# Mutating a nanobody against a MarR-type protein

The target is an HTH marR-type domain-containing protein from Secundilactobacillus, possibly just one domain of it.

Target sequence: MLTTAQLAGMRRFDRNYTYRLGLLAKHVFDTNLSWPEARVLMLIAETAPTSPKTVAAGLALDRSYTSRLINRLMAQSLLTKTPSAEDSRAVILELTTTGKQLNDTLNQLSDQQLRQLLDPLSPEEQQQVFDAIETLNRLLLP

Starting nanobody (numbered sequentially, not by an antibody scheme): QVQLVESGGGLVQVGGSLRLSCVVSGSLFRFFRIGWYRQAPGKRREMVADITGDGSTNYAGSVKGRFTISRDNAKKTSYLQMNNVKPEDTGVYYCRLPIGGGYWGQGTQVTVSS

Folding the sequences together gives this model.
């Protein structure tokens, strides 16, 4: 049974960790990308070829808002939208070469941020964090 | 790898003007903030100005109104226009791009003389 103290502890973790990851910043890692734009780019990188419908569902975002994010990324030459060869009424989203390079760079910057967070810890303490994250991923993030 | 090359430094008289350039390699320049820093002898490197990928600018108080930062994303270049220069503007000027923990150029010397 969940206690008030357990729930308060979880809320404290959520708020502190999002702050430590820099998620309160208007833009991602000193780029001109907003966090929603970056998340669309990253999801397309993981799931391409994909569709606007799939992207909206994958991020639990409104479809109209998702379309605007996609259009902004297209205006920056980070992705393309092409008709499906099998159904011309359907569209396929893929990253451009520049989009792939930016996504790779964002992953590298995220890795550097994670190293800065973990490097002050002993190897045993690092393993404890990894084990906890593995448990959270398995139990909470299907 | 990303490389940055500063140029345009030199000798300039008090009250004069000088334009510095920073050319950056790589296709991702337009997406990242770039900054100009300076270091006088015996002093710490200090921020002078920066500009975001979409053009928003920020200036140190000591140069505001006299210096203008700009960028040309097609040329992968940032400019620092230095007007009404003062003796305290003397130093080595560096540009910095934050990708991969930050990249610095080699610097370009600016010397303000009377």

All structures and binding effects here are computed, and would have to be confirmed by experiment.

## CDR1 and the target's Leu102

The first mutant, p.Ser27Tyr with p.Phe31Tyr, was predicted to bind worse than its parent, the starting nanobody. Tyr27 rested against target Gln101, where serine had made a hydrogen bond. Tyr31 kept phenylalanine's contacts with target Leu78, Thr98 and Leu102 and hydrogen-bonded to the backbone of target Gln76, but binder Arg30 lost its own bond to that backbone. The added hydroxyl may simply have displaced an existing partner.

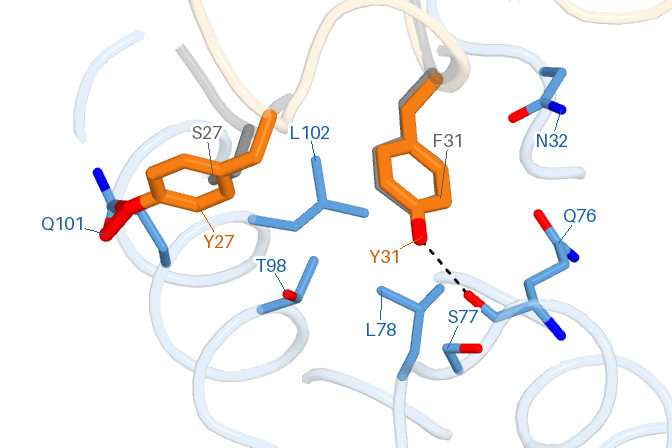
The p.Ser27Tyr and p.Phe31Tyr sites, with old side chains gray, new ones orange, and target residues including Gln76, Gln101 and Leu102 blue. Each close-up shows one of several predicted models, with close polar atoms joined by dashes; the text counts only contacts that most of the models share.

## CDR2, CDR3 and the loop around target Asp30

Pairing p.Gly53His with p.Pro98Arg left predicted binding about the same, and the parent stayed. His53 lay against target Thr31 and Asn32, and Arg98 formed a salt bridge with target Asp30, where the old residues had made only marginal contact. However, binder Arg33 lost its salt bridge and backbone hydrogen bond to Asp30, so the gains and losses plausibly cancelled.

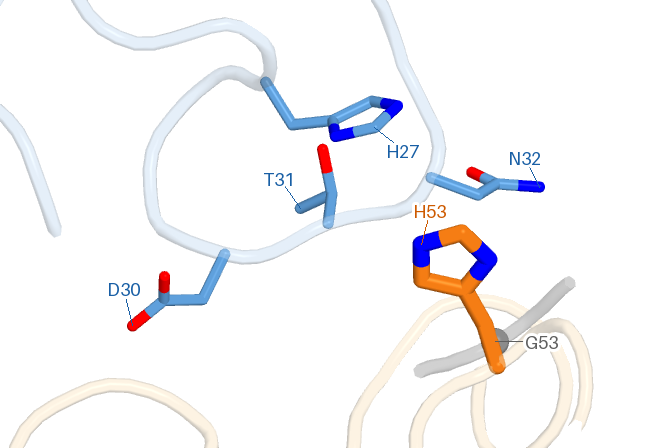
The p.Gly53His site beside target Asp30, Thr31 and Asn32.

The mutant carrying p.Gly53Ser and p.Ile99Ala was predicted to bind better and became the parent. Ser53, like glycine, only grazed target Asn32. Isoleucine had brushed target Thr105 and Leu109, and alanine brushed only Leu109. These faint contacts did not explain the gain.

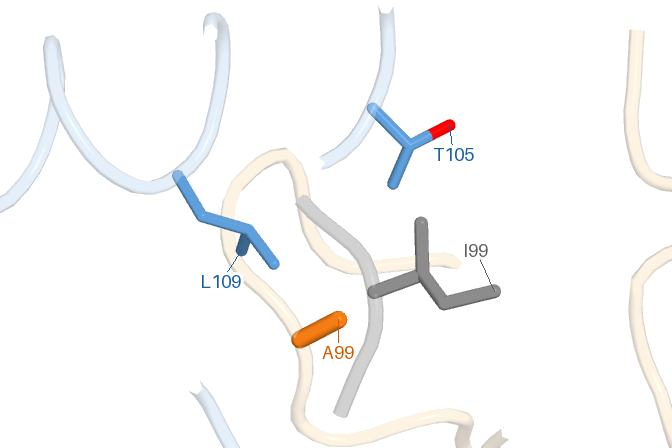
The p.Ile99Ala site near target Thr105 and Leu109.

## CDR1 and the hydrophobic patch

With p.Ser27Leu and p.Phe31Glu, the nanobody was predicted to bind far worse, and no reliable complex emerged. Leucine could not reproduce serine's hydrogen bond to target Gln101. Glutamate brought a charge to the position that had faced target Leu78 and Leu102, probably a costly place to shed water.

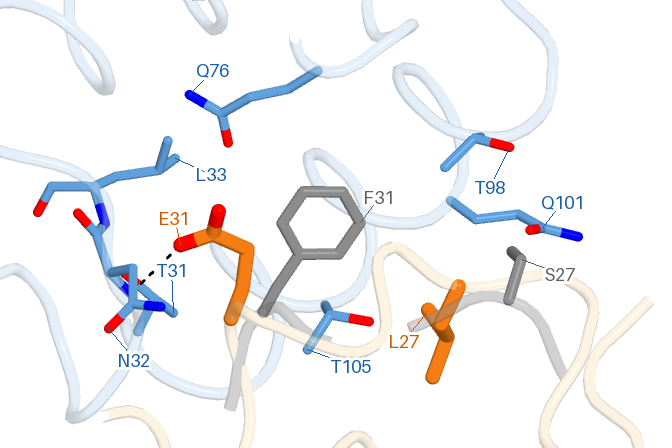
The p.Ser27Leu and p.Phe31Glu sites with target Asn32, Gln76, Thr98 and Gln101.

Far worse binding was also predicted for p.Phe31Ala with p.Gly100Val, whose placement on the target was uncertain. Gly100 had made no lasting contact, whereas Phe31 had covered the hydrophobic patch. A methyl group would leave much of that surface bare, although valine might also have constrained CDR3.

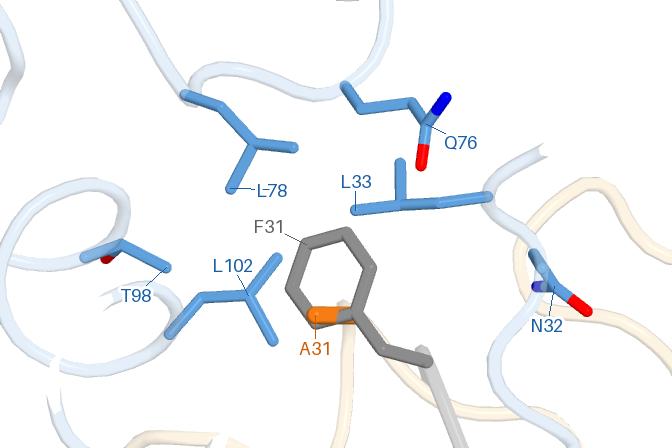
The p.Phe31Ala site with target Leu78, Thr98 and Leu102.

Next came p.Leu28Arg with p.Ser53Thr, predicted to bind far worse. Leu28 had sat against target Gln101, Leu102 and Thr105, while Ser53 had scarcely reached the target. A long, charged arginine seemed the likelier problem on that uncharged helix face, but without a dependable model this remained an inference.

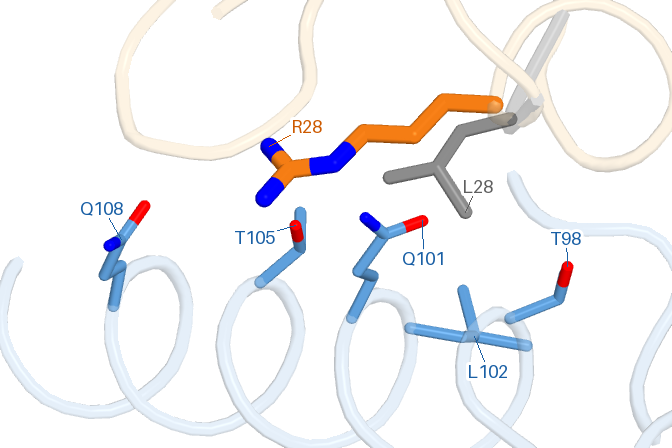
The p.Leu28Arg mutant overlaid on the parent's pose, near target Gln101, Leu102 and Thr105.

## CDR1 and CDR3 along the target helix

Combining p.Leu28Val and p.Gly101Asp gave a mutant predicted to bind better, and both mutations were carried forward. Valine retained contact with target Gln101 and Leu102 but no longer reached Thr105. Where glycine had only skimmed target Gln112, Asp101 hydrogen-bonded to target Gln116, whose amide suits a carboxylate. Further hydrogen bonds joined the binder's Ser27 backbone to target Gln101, its Gly100 backbone to target Asp30, and its Tyr103 to target Gln108. Both loops seemed to have settled more closely.

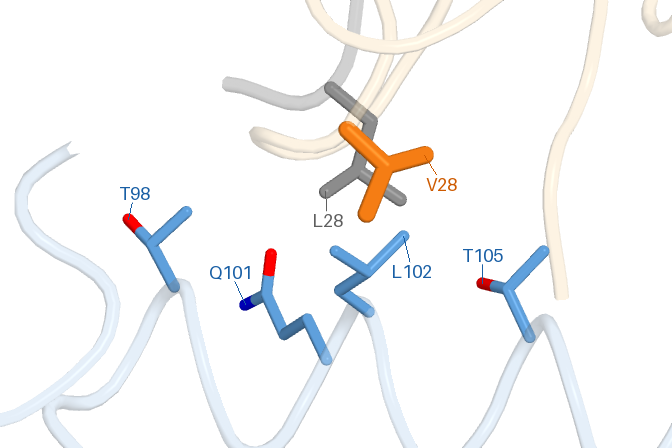
The p.Leu28Val site facing target Gln101, Leu102 and Thr105.

The mutations p.Ala99Ile and p.Gly100Leu were together predicted to bind far worse. Ile99 packed against target Leu109, which alanine had not done in this parent, but Leu100 lost glycine's backbone bond to target Asp30 and made only glancing contacts. The recently gained bonds from binder Ser27 and Tyr103 disappeared too. Extra bulk in CDR3 may have shifted the whole nanobody.

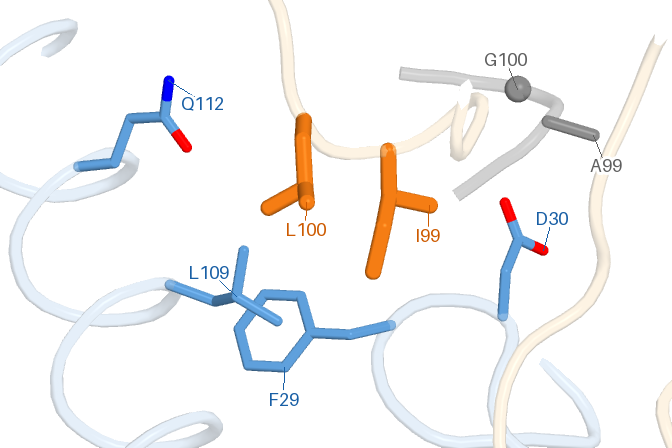
The p.Ala99Ile and p.Gly100Leu sites near target Asp30, Leu109 and Gln112, with the parent overlaid on the mutant's pose.

For p.Val28Leu with p.Asp101His, the prediction was worse binding. Leucine touched the same target residues as valine, while histidine gave up the bond to target Gln116 and hardly reached Gln112. The backbone bonds from binder Ser27 and Gly100 were also lost. The contacts pointed toward position 101, but neither mutation was tested alone.

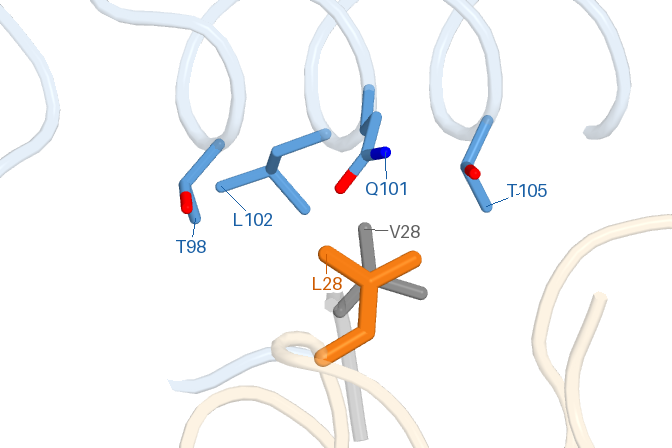
The p.Val28Leu site with target Thr98, Gln101, Leu102 and Thr105.

A mutant with p.Phe32Tyr and p.Tyr103Met was predicted to bind far worse, and its pose could not be established. Phe32 had nestled among target Thr31, Leu102, Thr105 and Leu109, where a hydroxyl might have lacked room or a partner. Methionine, meanwhile, could not replace tyrosine's hydrogen bond to target Gln108.

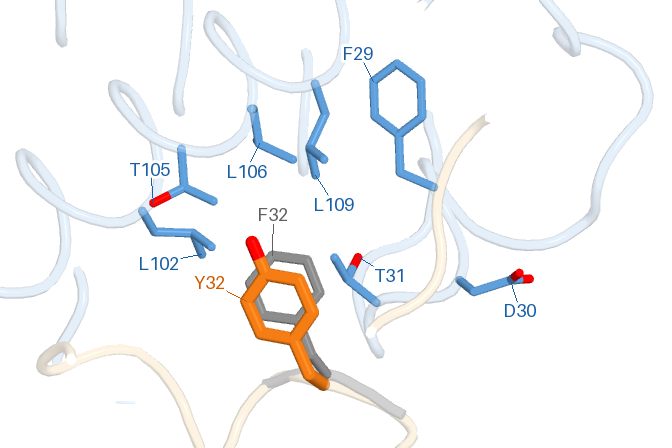
The p.Phe32Tyr site among target Thr31, Leu102, Thr105 and Leu109.

## CDR3 at target Phe29 and the neighboring aromatics

Introducing p.Pro98Gly and p.Gly100Pro produced a mutant predicted to bind better, which became the parent. Gly98 made only light contact where proline had pressed against target Asp30 and Leu109. Pro100 exchanged glycine's bond to Asp30 for packing against target Phe29, Gln113 and Gln116. Between them, binder Ala99 gained a backbone-to-backbone hydrogen bond with Phe29 and lay against both Phe29 and Asp30. Glycine's flexibility and proline's rigidity may together have shaped the loop to this surface.

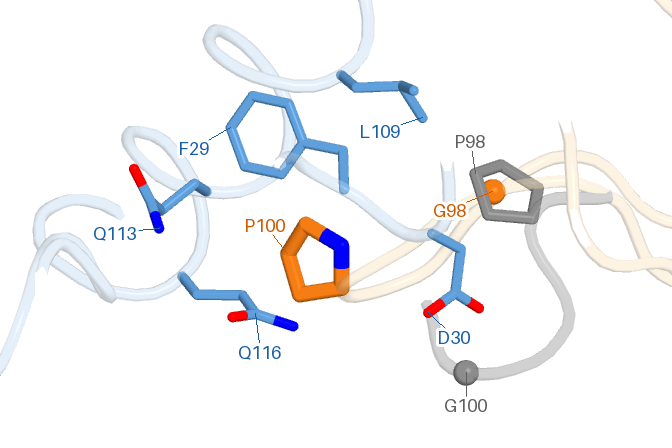
The p.Pro98Gly and p.Gly100Pro sites near target Phe29, Asp30, Gln113 and Gln116, with the parent overlaid on the mutant's pose.

The pair p.Phe31Asn and p.Gly98Lys was predicted to bind far worse and yielded no trustworthy pose. Small, polar asparagine was probably a poor substitute for a ring lying against target Leu78 and Leu102. Lysine also added bulk and charge beside target Phe29 and Asp30, where glycine had occupied little space.

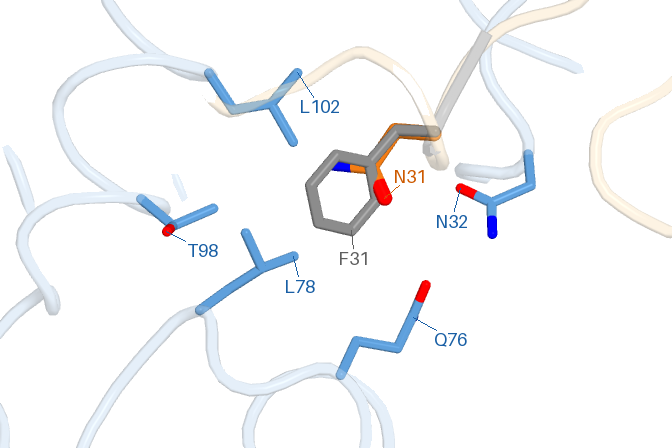
The p.Phe31Asn mutant overlaid on the parent's pose, beside target Leu78, Thr98 and Leu102.

With p.Phe32Leu and p.Pro100Tyr, the nanobody was predicted to bind far worse. Leu32 kept phenylalanine's contacts with target Thr31 and Thr105 but not with Leu102 or Leu109. Tyr100 retained proline's partners, reached target Gln112 and hydrogen-bonded to Gln113. Yet binder Ser27, Arg33 and Ala99 all lost backbone hydrogen bonds, suggesting that local gains could not offset a poorer overall fit.

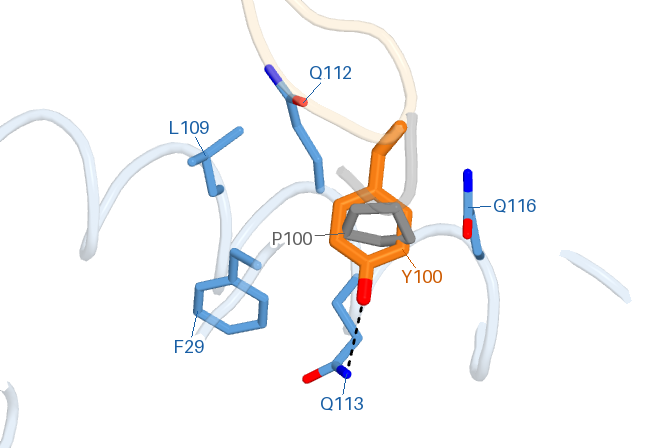
The p.Pro100Tyr site with target Phe29, Gln112, Gln113 and Gln116.

Predicted binding was far worse for p.Gly98Arg with p.Tyr103Asn. Arg98 reached further than glycine, packing against target Phe29 and forming a salt bridge with Asp30, but binder Ala99 lost its hold on Phe29. Asn103 made no persistent contact, whereas tyrosine had covered target Thr105 and Leu109 and bonded to Gln108. Since Arg98 had appeared in an earlier, neutral mutant, the lost tyrosine or the reshaped loop may have accounted for the difference.

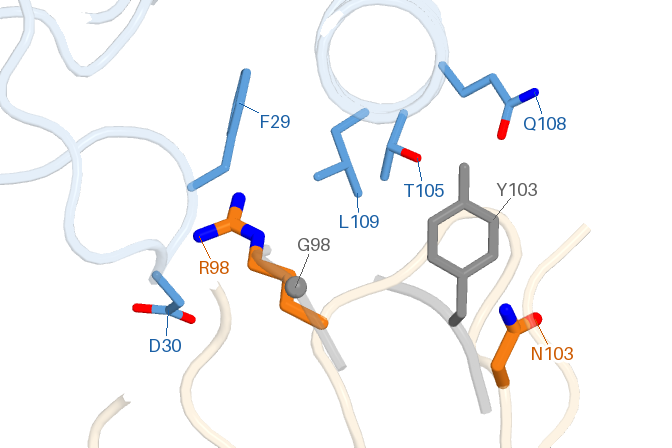
The p.Gly98Arg and p.Tyr103Asn sites with target Phe29, Asp30, Gln108 and Leu109.

The mutant bearing p.Phe31Leu and p.Asp101Arg was predicted to bind about as well as the parent, which was retained. Leu31 preserved the backbone bond to target Asn32 and the contact with Leu102, though not those with Leu78 and Thr98. Arg101 still lay against target Gln112 but lacked aspartate's bond to Gln116. Thus neither the ring nor that bond appeared indispensable, and a sizeable nonpolar group at position 31 may have been enough.

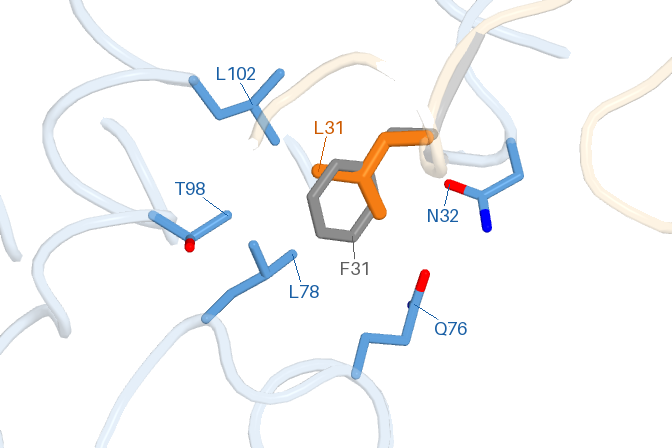
The p.Phe31Leu site with target Asn32, Leu78, Thr98 and Leu102.

Worse binding was predicted for p.Ala99Pro with p.Pro100Leu. Pro99 touched target Phe29 and Leu109 but lost alanine's backbone bond to Phe29, consistent with proline having no amide hydrogen to donate. Leu100 kept none of proline's contacts, and binder Gly102 lost its backbone bond to target Gln112. A new salt bridge from binder Arg96 to target Asp30 apparently did not compensate.

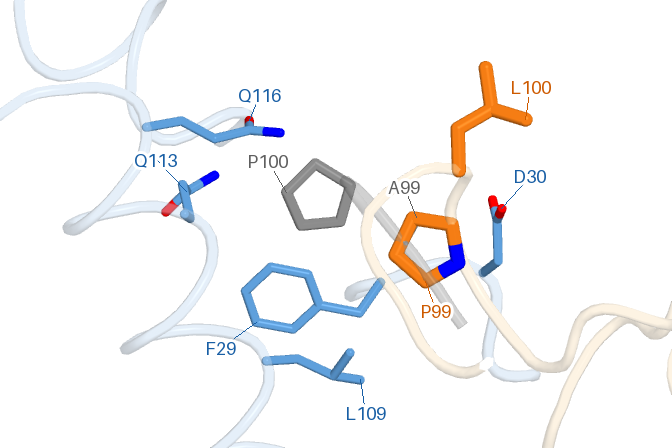
The p.Ala99Pro and p.Pro100Leu sites near target Phe29, Leu109, Gln113 and Gln116.

## The whole interface

The best design carried p.Leu28Val, p.Gly53Ser, p.Pro98Gly, p.Ile99Ala, p.Gly100Pro and p.Gly101Asp. It was predicted to bind far better than the starting nanobody, with a confidently modelled interface.

Final sequence: QVQLVESGGGLVQVGGSLRLSCVVSGSVFRFFRIGWYRQAPGKRREMVADITSDGSTNYAGSVKGRFTISRDNAKKTSYLQMNNVKPEDTGVYYCRLGAPDGYWGQGTQVTVSS

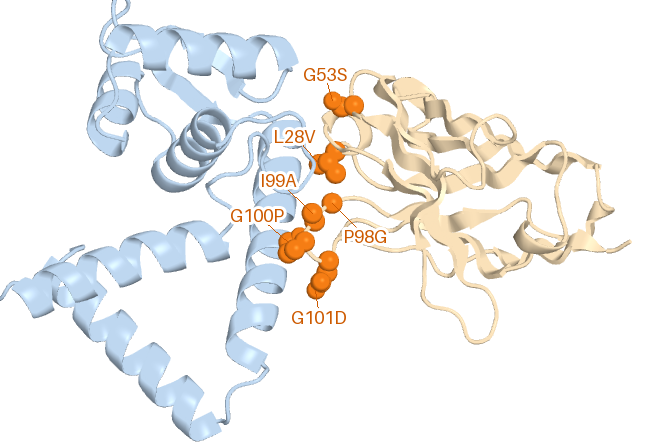
The final complex, with the target pale blue, the nanobody pale orange, and side chains that differ from the start as orange spheres.

In CDR1, the predictions favored nonpolar side chains around target Leu102: valine at 28, phenylalanine or possibly leucine at 31, and phenylalanine at 32. Polar partners surrounded them, with binder Ser27 bonding to target Thr98 and Gln101, binder Arg30 to the backbone of target Gln76, and binder Arg33 to target Asp30.

In CDR3, they favored a compact Gly98, Ala99 and Pro100 turn against target Phe29 and Asp30, and Tyr103 over target Thr105 and Leu109, bonding to Gln108. Binder Asp101 suited target Gln116, although arginine was tolerated in one mutant.

Mutants fared poorly in the predictions when they carried charge at 28, small or polar residues at 31, replacements for Ser27, Phe32 or Tyr103, or valine, leucine or tyrosine at 100. Because mutations came in pairs, these individual preferences remain inferences. Overall, the predictions favored covering the target's hydrophobic patch and preserving backbone hydrogen bonds over adding bulk or another salt bridge to Asp30.